# Designing a nanobody against an Azospirillum transcriptional regulator

The target was a transcriptional regulator from Azospirillum sp., or possibly one domain of it.

Target sequence: MKDEALSMAISKAGGVTRLAEALGITTEAVYQWERCPQRRVLAVVAATGGKVKAYQLRPDLYPAPAPRKRRAPLDTPKQQSAQP

Starting nanobody (both chains are numbered sequentially): EVQLVESGGGLVQPGGSLRLSCAASGRTDSIVAEGWYRQAPGKGRELVAGILVKSGRTGYADSVKGRFTISRDNAKNTLYLQMNSLRPEDTAVYYCAFLDGSRNSDNDFDFDYWGQGTLVTVSS

Modelled complex:
Amino acid sequence: MKDEALSMAISKAGGVTRLAEALGITTEAVYQWERCPQRRVLAVVAATGGKVKAYQLRPDLYPAPAPRKRRAPLDTPKQQSAQP
Amino acid sequence: EVQLVESGGGLVQPGGSLRLSCAASGRTDSIVAEGWYRQAPGKGRELVAGILVKSGRTGYADSVKGRFTISRDNAKNTLYLQMNSLRPEDTAVYYCAFLDGSRNSDNDFDFDYWGQGTLVTVSS
């Protein structure tokens, strides 16, 4: 039973064979993974060209980064100061 | 065994640039991937950028894509992170890490090799 993020990473890396070659391991090793091993996360992220992220592969180890928000000034009128 | 030493951190104003270096020594012939992590005080670690040794393919965190560039100099056994358009939220200790392709471990806390870290402070 294979983790969804790992399955996506295999696809984005071009398949099991290409991922295994990129990591210098056998296809049998990749087939045995149920989820991305912690020590492999760096290489798997790079092998997908960054399309699959560390926090997707191992959310237990890498919290999702806070999104950087860019806010336009609000169009909504300010609350009136007379309100309690 | 590989030893990693980061350098190039410092204090810089927002919008500024720094280049981090990670000098590797020891046996590196089985290293297949290299990268940079960062950790701000009181925050979890973030994988910033990674590069595959053979293909040169790179991956970046969305928060740094377009601003940071990872690169390698094979002759010097050195990994770089060029950081442009720095922002206060980039303030962190930056660590390099190397992955040994000949090892297979599912330990949740192990990296194969990583350095001591270099502090980057982005402040006006």

All structures and outcomes here were predicted by computation, and none was measured in the laboratory.

## Trial 1: E34->M

The binder's E34, in CDR1, only grazed the target's L42. Computed against the starting design, E34->M was positive for binding, and it was kept. Methionine made equally marginal contact. An uncharged side chain may have suited the neighbouring leucine, but the contacts did not explain the gain.

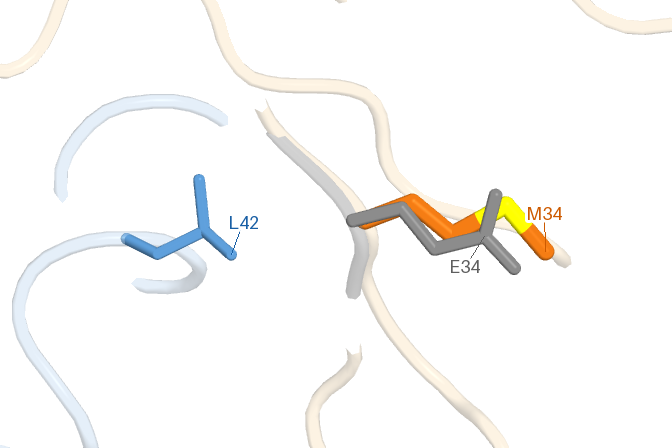
E34->M beside the target's L42, with the old side chain gray, the new one orange and target residues blue. The close-ups each come from a single predicted structure, whose polar contacts are dashed; the text goes by what most predictions agree on, which may be fewer bonds.

## Trial 2: G35->S and D108->I

The binder's G35, in CDR1, lay at the fringe of the target's L42, while D108, in CDR3, formed salt bridges with the target's R35 and R58. Together, G35->S and D108->I left predicted affinity far lower than in the best design so far, and both were dropped.

The variant could not be placed reliably on the target. Isoleucine cannot pair with arginine as a carboxylate does, and serine may have crowded the space around the glycine. Either could have been responsible.

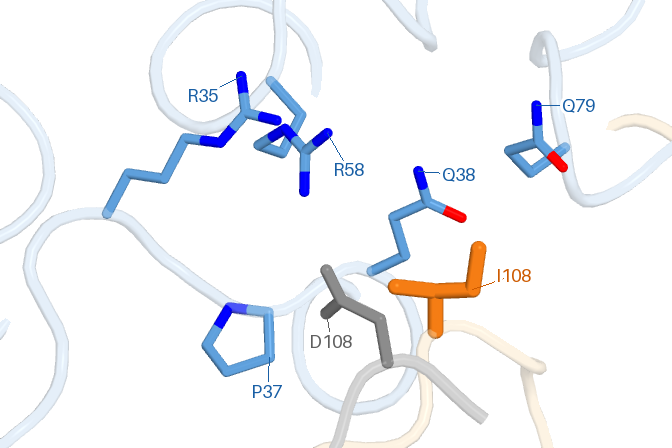
D108->I with the target's R35, P37, Q38 and R58.

## Trial 3: S55->D, L99->D and F109->N

The binder's S55, in CDR2, had no lasting target contact. In CDR3, L99 rested against the target's R39, and F109 brushed Q38 and R39. With S55->D, L99->D and F109->N, predicted binding improved on the best design so far, and all three were carried forward.

D99 formed salt bridges with the target's R39 and R40, whereas D55 just reached A22 and N109 made no persistent contact. Elsewhere, the binder's K54 and R57 gained hydrogen bonds to the target backbone at E21 and A13, respectively, and R103 lost its bond to R40. Placing an acid beside adjacent arginines was the likeliest benefit, although it was not tested separately.

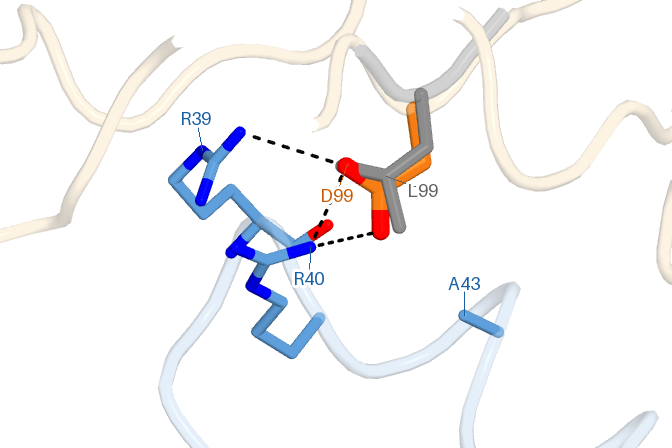
L99->D with the target's R39, R40 and A43.

## Trial 4: G59->Y and D110->N

The binder's G59, in CDR2, skimmed the target's V45, A46, G49 and G50, and the backbone of D110, in CDR3, hydrogen-bonded to the target's Q38. With G59->Y and D110->N, the binder ended up binding worse in the model, so neither was retained.

Y59 packed against the target's V45, A46 and G50, but the neighbouring binder residue Y60 lost its backbone hydrogen bond to the target's K53. N110 kept only faint contact with Q38 and R39, and the binder's R57 lost its bond to A13. The added packing may have come at the expense of backbone alignment.

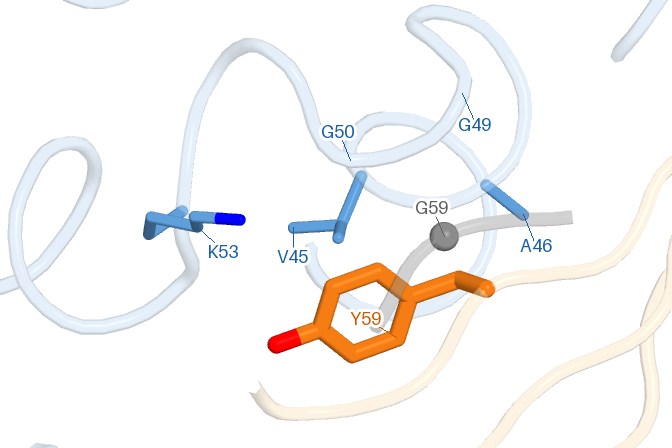
G59->Y with the target's V45, A46, G49, G50 and K53.

## Trial 5: G35->V and D99->W

The binder's G35 sat just within reach of the target's L42, and D99 paired with the target's R39 and R40. In the variant with G35->V and D99->W, predicted recognition was much poorer than in the best design so far, which therefore stood.

No trustworthy binding arrangement emerged. Tryptophan removed the negative charge and added considerable bulk. This was also another setback involving a side chain at binder position 35, though again with a second replacement present.

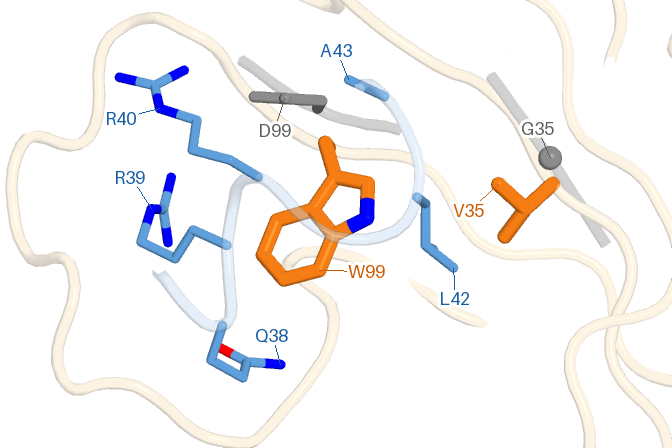
D99->W and G35->V with the target's Q38, R39, R40, L42 and A43.

## Trial 6: R57->W, T58->G and D99->S

In CDR2, the binder's R57 hydrogen-bonded to the target backbone at A13 and A47 and leaned on A47, despite the like charge of the target's R18 nearby. The binder's T58 lightly touched the target's A46, G49 and G50, and D99 held its salt bridges. The variant with R57->W, T58->G and D99->S was expected to bind far less tightly than the best design so far and was set aside.

Its position on the target was uncertain. Losing arginine's hydrogen-bond donors, loosening the backbone with glycine and removing the acid could each have contributed.

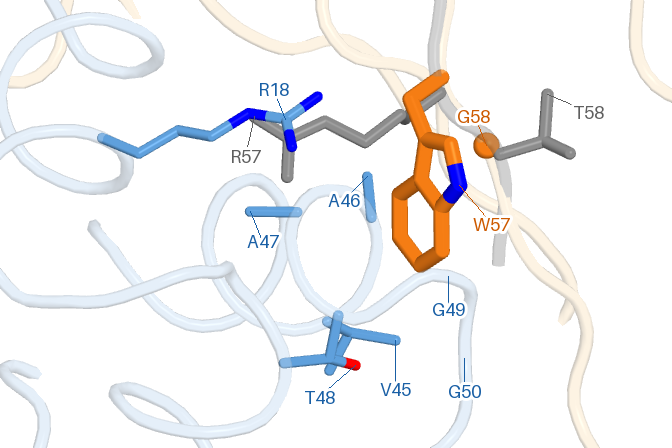
R57->W and T58->G laid onto the earlier design's pose, with the target's R18 and V45 through G50.

## Trial 7: K54->R, S105->E and F111->Q

The binder's K54, in CDR2, hydrogen-bonded to the backbone of the target's E21. In CDR3, S105 grazed the target's R39 and F111 grazed Q38. Compared with the best design so far, K54->R, S105->E and F111->Q were computed to favor binding, and all were adopted.

Neither R54 nor E105 held a steady contact, and Q111 remained at the edge of Q38. The gains appeared elsewhere: the binder's D99 packed against the target's A43, and the backbones of D100 and R103 bonded to the target's R40. A more polar, more acidic CDR3 may have settled better against this basic patch, but no single replacement could be credited.

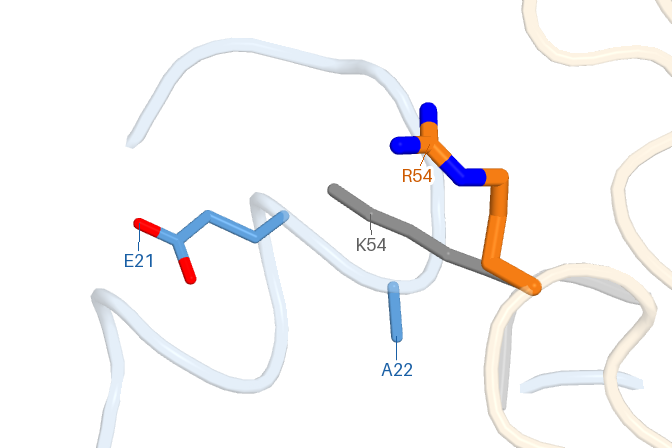
K54->R with the target's E21 and A22.

## Trial 8: R103->S

The binder's R103, in CDR3, lay near the like-charged R39 of the target and bonded to R40 through its own backbone. R103->S left predicted affinity about where it was, and arginine stayed.

Serine preserved the backbone bond and removed the charge opposition, while the binder's D99 lost its packing against the target's A43. The useful interaction at position 103 apparently needed no particular contribution from the arginine side chain.

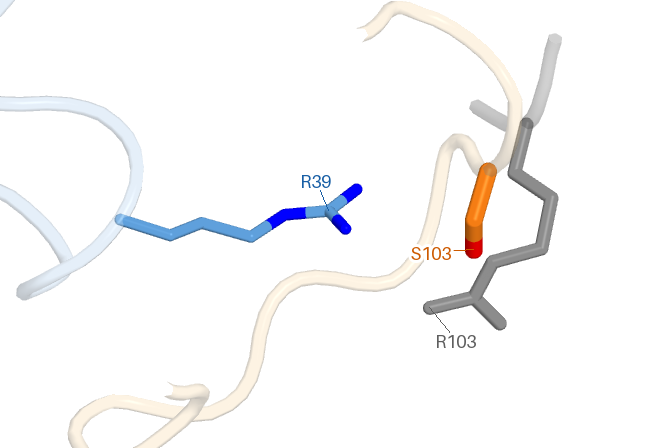
R103->S beside the target's R39.

## Trial 9: V32->I and M34->E

In CDR1, the binder's V32 packed against the target's L23, and M34 was in slight contact with L42. V32->I with M34->E, which restored the original glutamate, gave a predicted improvement on the best design so far. Both were kept.

I32 reached the target's R40 as well as L23, while E34 remained peripheral. The binder's L52 and R54 gained packing against the target's A22 and G24, respectively, and the backbone of G101 bonded to R40. Framework residues Y37 and R45 lost hydrogen bonds to the target's Y62. Since methionine had earlier outperformed glutamate at position 34, isoleucine's extra carbon was the more plausible source of the gain, though it was not isolated.

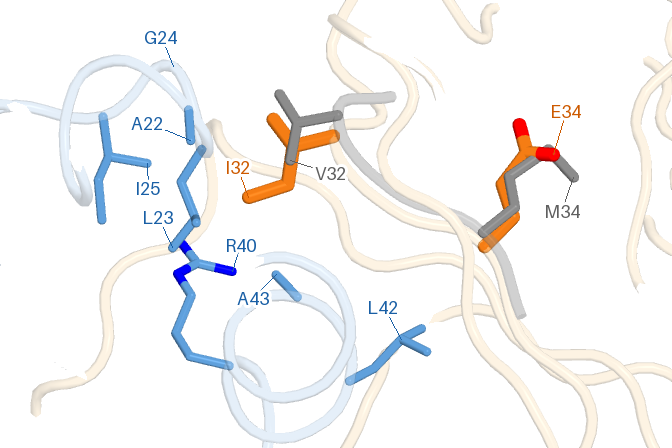
V32->I and M34->E with the target's A22 through I25, R40, L42 and A43.

## Trial 10: D100->Y and D112->Q

In CDR3, the binder's D100 made only glancing contact with the target's R40, while D112 formed a salt bridge with R39. As for D100->Y and D112->Q, the modelled binder ended up binding far worse, and the pair was discarded.

The pose shifted. The backbone of Y100 bonded to the target's R40 and the binder's D106 gained a salt bridge there, but Q112 merely brushed Q38, R39 and L42. The packing recently gained by the binder's I32, L52 and R54 disappeared. Removing acids beside the target's arginines probably cost more than the new contacts repaid.

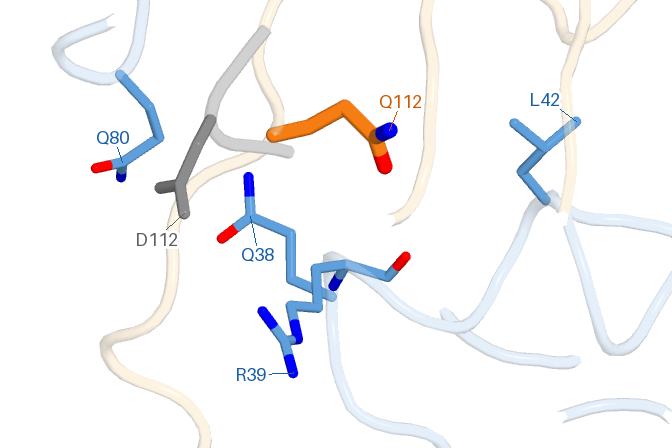
D112->Q with the target's Q38, R39 and L42, the old binder laid onto the new pose.

## Trial 11: T58->I and D108->F

The binder's T58 bordered the target's A46, G49 and G50. D108 formed salt bridges with the target's R35 and R58 and exchanged hydrogen bonds with Q38. With T58->I and D108->F, computed recognition was far poorer than in the best design so far, and neither went forward.

I58 touched the same residues as lightly as threonine had, but F108 retained only a trace of contact with Q38. The binder's I32, L52 and R54 again lost packing. Together with the earlier D108->I variant, this suggested that a hydrophobic side chain could not stand in for the aspartate, although neither trial changed it alone.

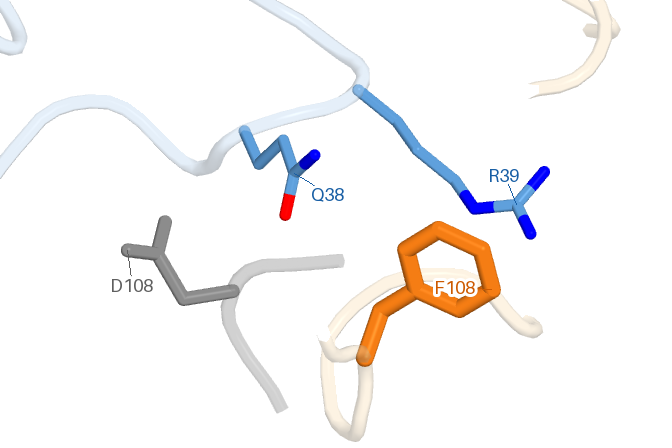
D108->F with the target's Q38 and R39, the old binder laid onto the new pose.

## Trial 12: A33->P

The binder's A33, in CDR1, nestled against the target's L42 and A43. Taken alone, A33->P was predicted to bind much less tightly than the best design so far, so alanine remained.

The model found no dependable pose. Proline restricts the backbone and lacks an amide hydrogen, so it probably distorted a segment that fitted closely against the target helix.

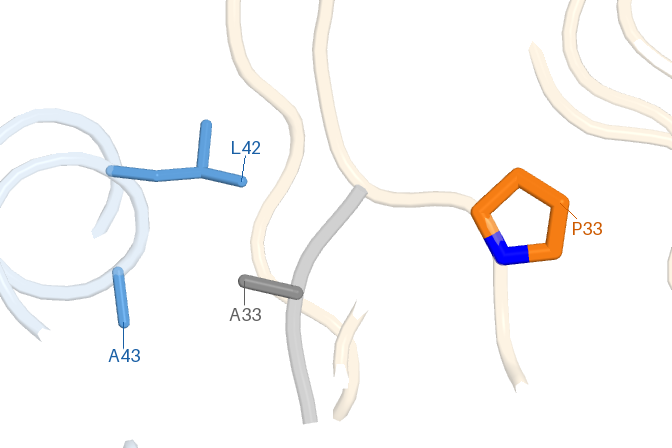
A33->P laid onto the earlier design's pose, with the target's L42 and A43.

## Trial 13: G50->M and D110->Q

The binder's G50, in CDR2, scarcely met the target's L42 and A46, while D110 lay against the target's Q38. Computed against the best design so far, G50->M with D110->Q was strongly negative for binding, and both were dropped.

M50 packed against the target's L42, V45 and A46, but Q110 only grazed R39. The binder's D108 lost its hydrogen bonds with Q38, and N109 lost a backbone-to-backbone bond with R39. Either methionine's bulk or the altered residue 110 may have displaced CDR3. As in trial 4, new hydrophobic contact came with lost backbone bonds.

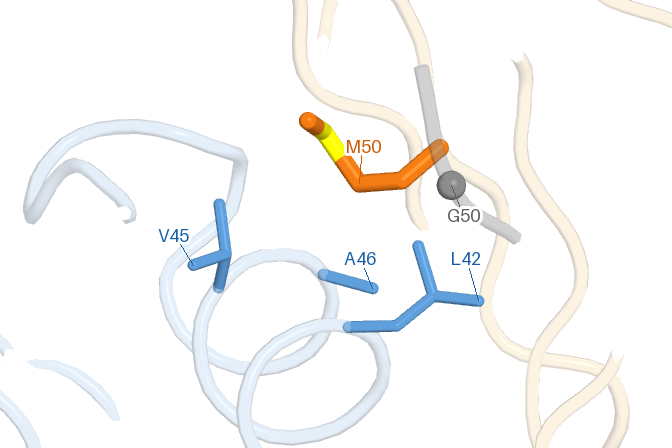
G50->M with the target's L42, V45 and A46.

## Trial 14: I32->M, L52->P and R103->E

The binder's I32 contacted the target's L23 and R40, and L52, in CDR2, covered A22, A43, A46 and A47. The binder's R103 lay along the target's R39 and kept its backbone bond to R40. I32->M, L52->P and R103->E left expected affinity far lower and were not adopted.

No convincing complex was obtained. Glutamate might have complemented the target's arginines, but any such benefit could have been masked by proline removing leucine's broad contact or by methionine fitting differently from isoleucine.

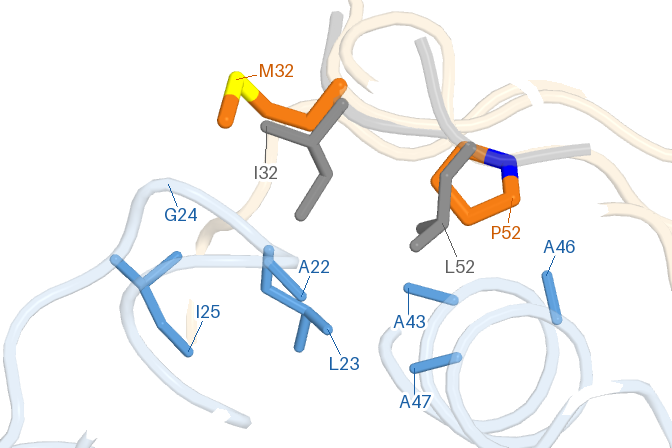
L52->P and I32->M laid onto the earlier design's pose, with the target's A22 through I25, A43, A46 and A47.

## Trial 15: G59->K

The binder's G59 lay lightly against the target's V45, A46, G49 and G50. G59->K was predicted to be a large regression from the best design so far, and glycine was retained.

The variant had no well-defined placement. Lysine brought length and charge to an uncharged surface. Since the tyrosine variant had also fared worse, this position probably had little tolerance for a large side chain.

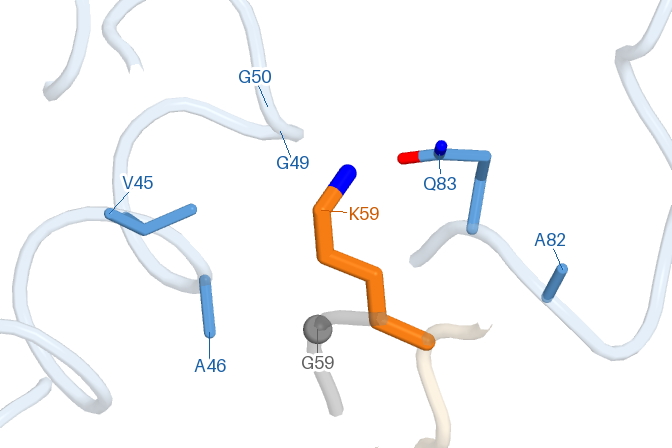
G59->K with the target's V45, A46, G49 and G50.

## Trial 16: I32->V, G50->R and L52->Y

The binder's I32 rested on the target's L23 and R40, G50 skirted L42 and A46, and L52 spanned A22, A43, A46 and A47. With I32->V, G50->R and L52->Y, the binder was predicted to bind far worse, and the best design so far stood.

The pose could not be established with confidence. Valine had been tolerated in earlier designs, so suspicion fell mainly on arginine and tyrosine, both large for a close fit against the target's nonpolar helix face.

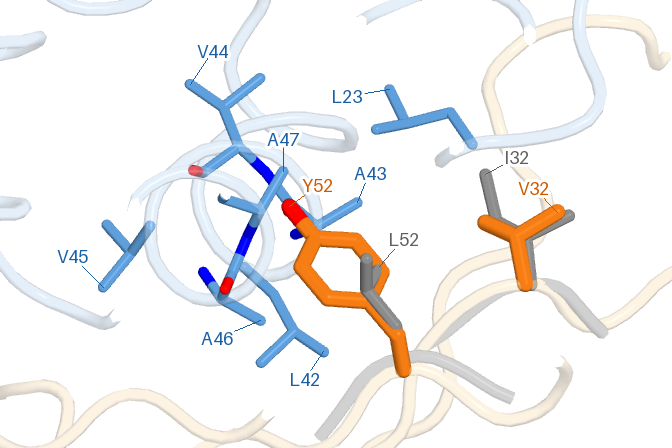
L52->Y and I32->V laid onto the earlier design's pose, with the target's L23 and L42 through A47.

## The resulting design

The best design overall came from trial 9. It carried V32->I, K54->R, S55->D, L99->D, S105->E, F109->N and F111->Q, with position 34 back at glutamate. It was predicted to bind far better than the starting nanobody, and its interface was modelled with confidence. E105, which had no steady contact when introduced, now packed against the target's W33, P37 and R40 and formed a salt bridge with R40.

Final sequence: EVQLVESGGGLVQPGGSLRLSCAASGRTDSIIAEGWYRQAPGKGRELVAGILVRDGRTGYADSVKGRFTISRDNAKNTLYLQMNSLRPEDTAVYYCAFDDGSRNEDNDNDQDYWGQGTLVTVSS

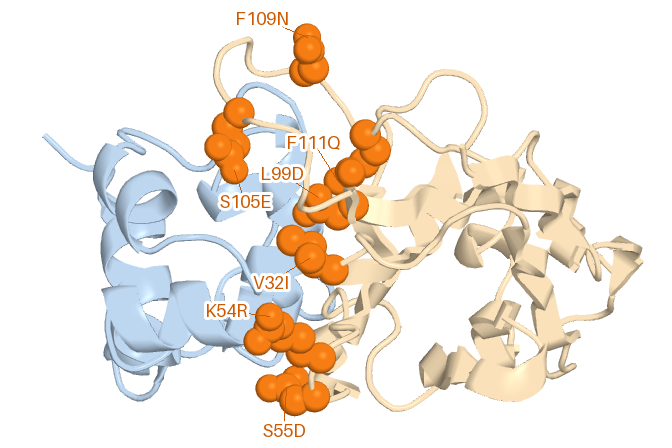
The whole final complex, with the target pale blue, the binder pale orange and side chains that differ from the start as orange spheres.

## What the target wants from a binder

The predictions favored an acidic CDR3 facing the target's arginines: binder D99 and E105 at R40, D112 at R39, and D108 at R35 and R58. Backbone hydrogen bonds along the target's Q38 to R40 reinforced this arrangement.

On the neighbouring nonpolar surface, they favored compact aliphatic side chains: binder I32 against the target's L23, A33 against L42 and A43, and L52 across the alanine cluster. The best design also kept framework L47 against the target's L42, V45 and A54, and Y37 against Y62. At the rim, binder R57 bonded to the target's A47 backbone, while Y60 and D62 engaged K53.

The predictions disfavored proline at binder position 33 and lysine at 59. Less directly, because the replacements came in groups, they argued for keeping glycine at 35, 50 and 59, leucine at 52 and aspartate at 99, 108, 110 and 112. Extra bulk was best avoided wherever its packing came with a loss of backbone hydrogen bonds.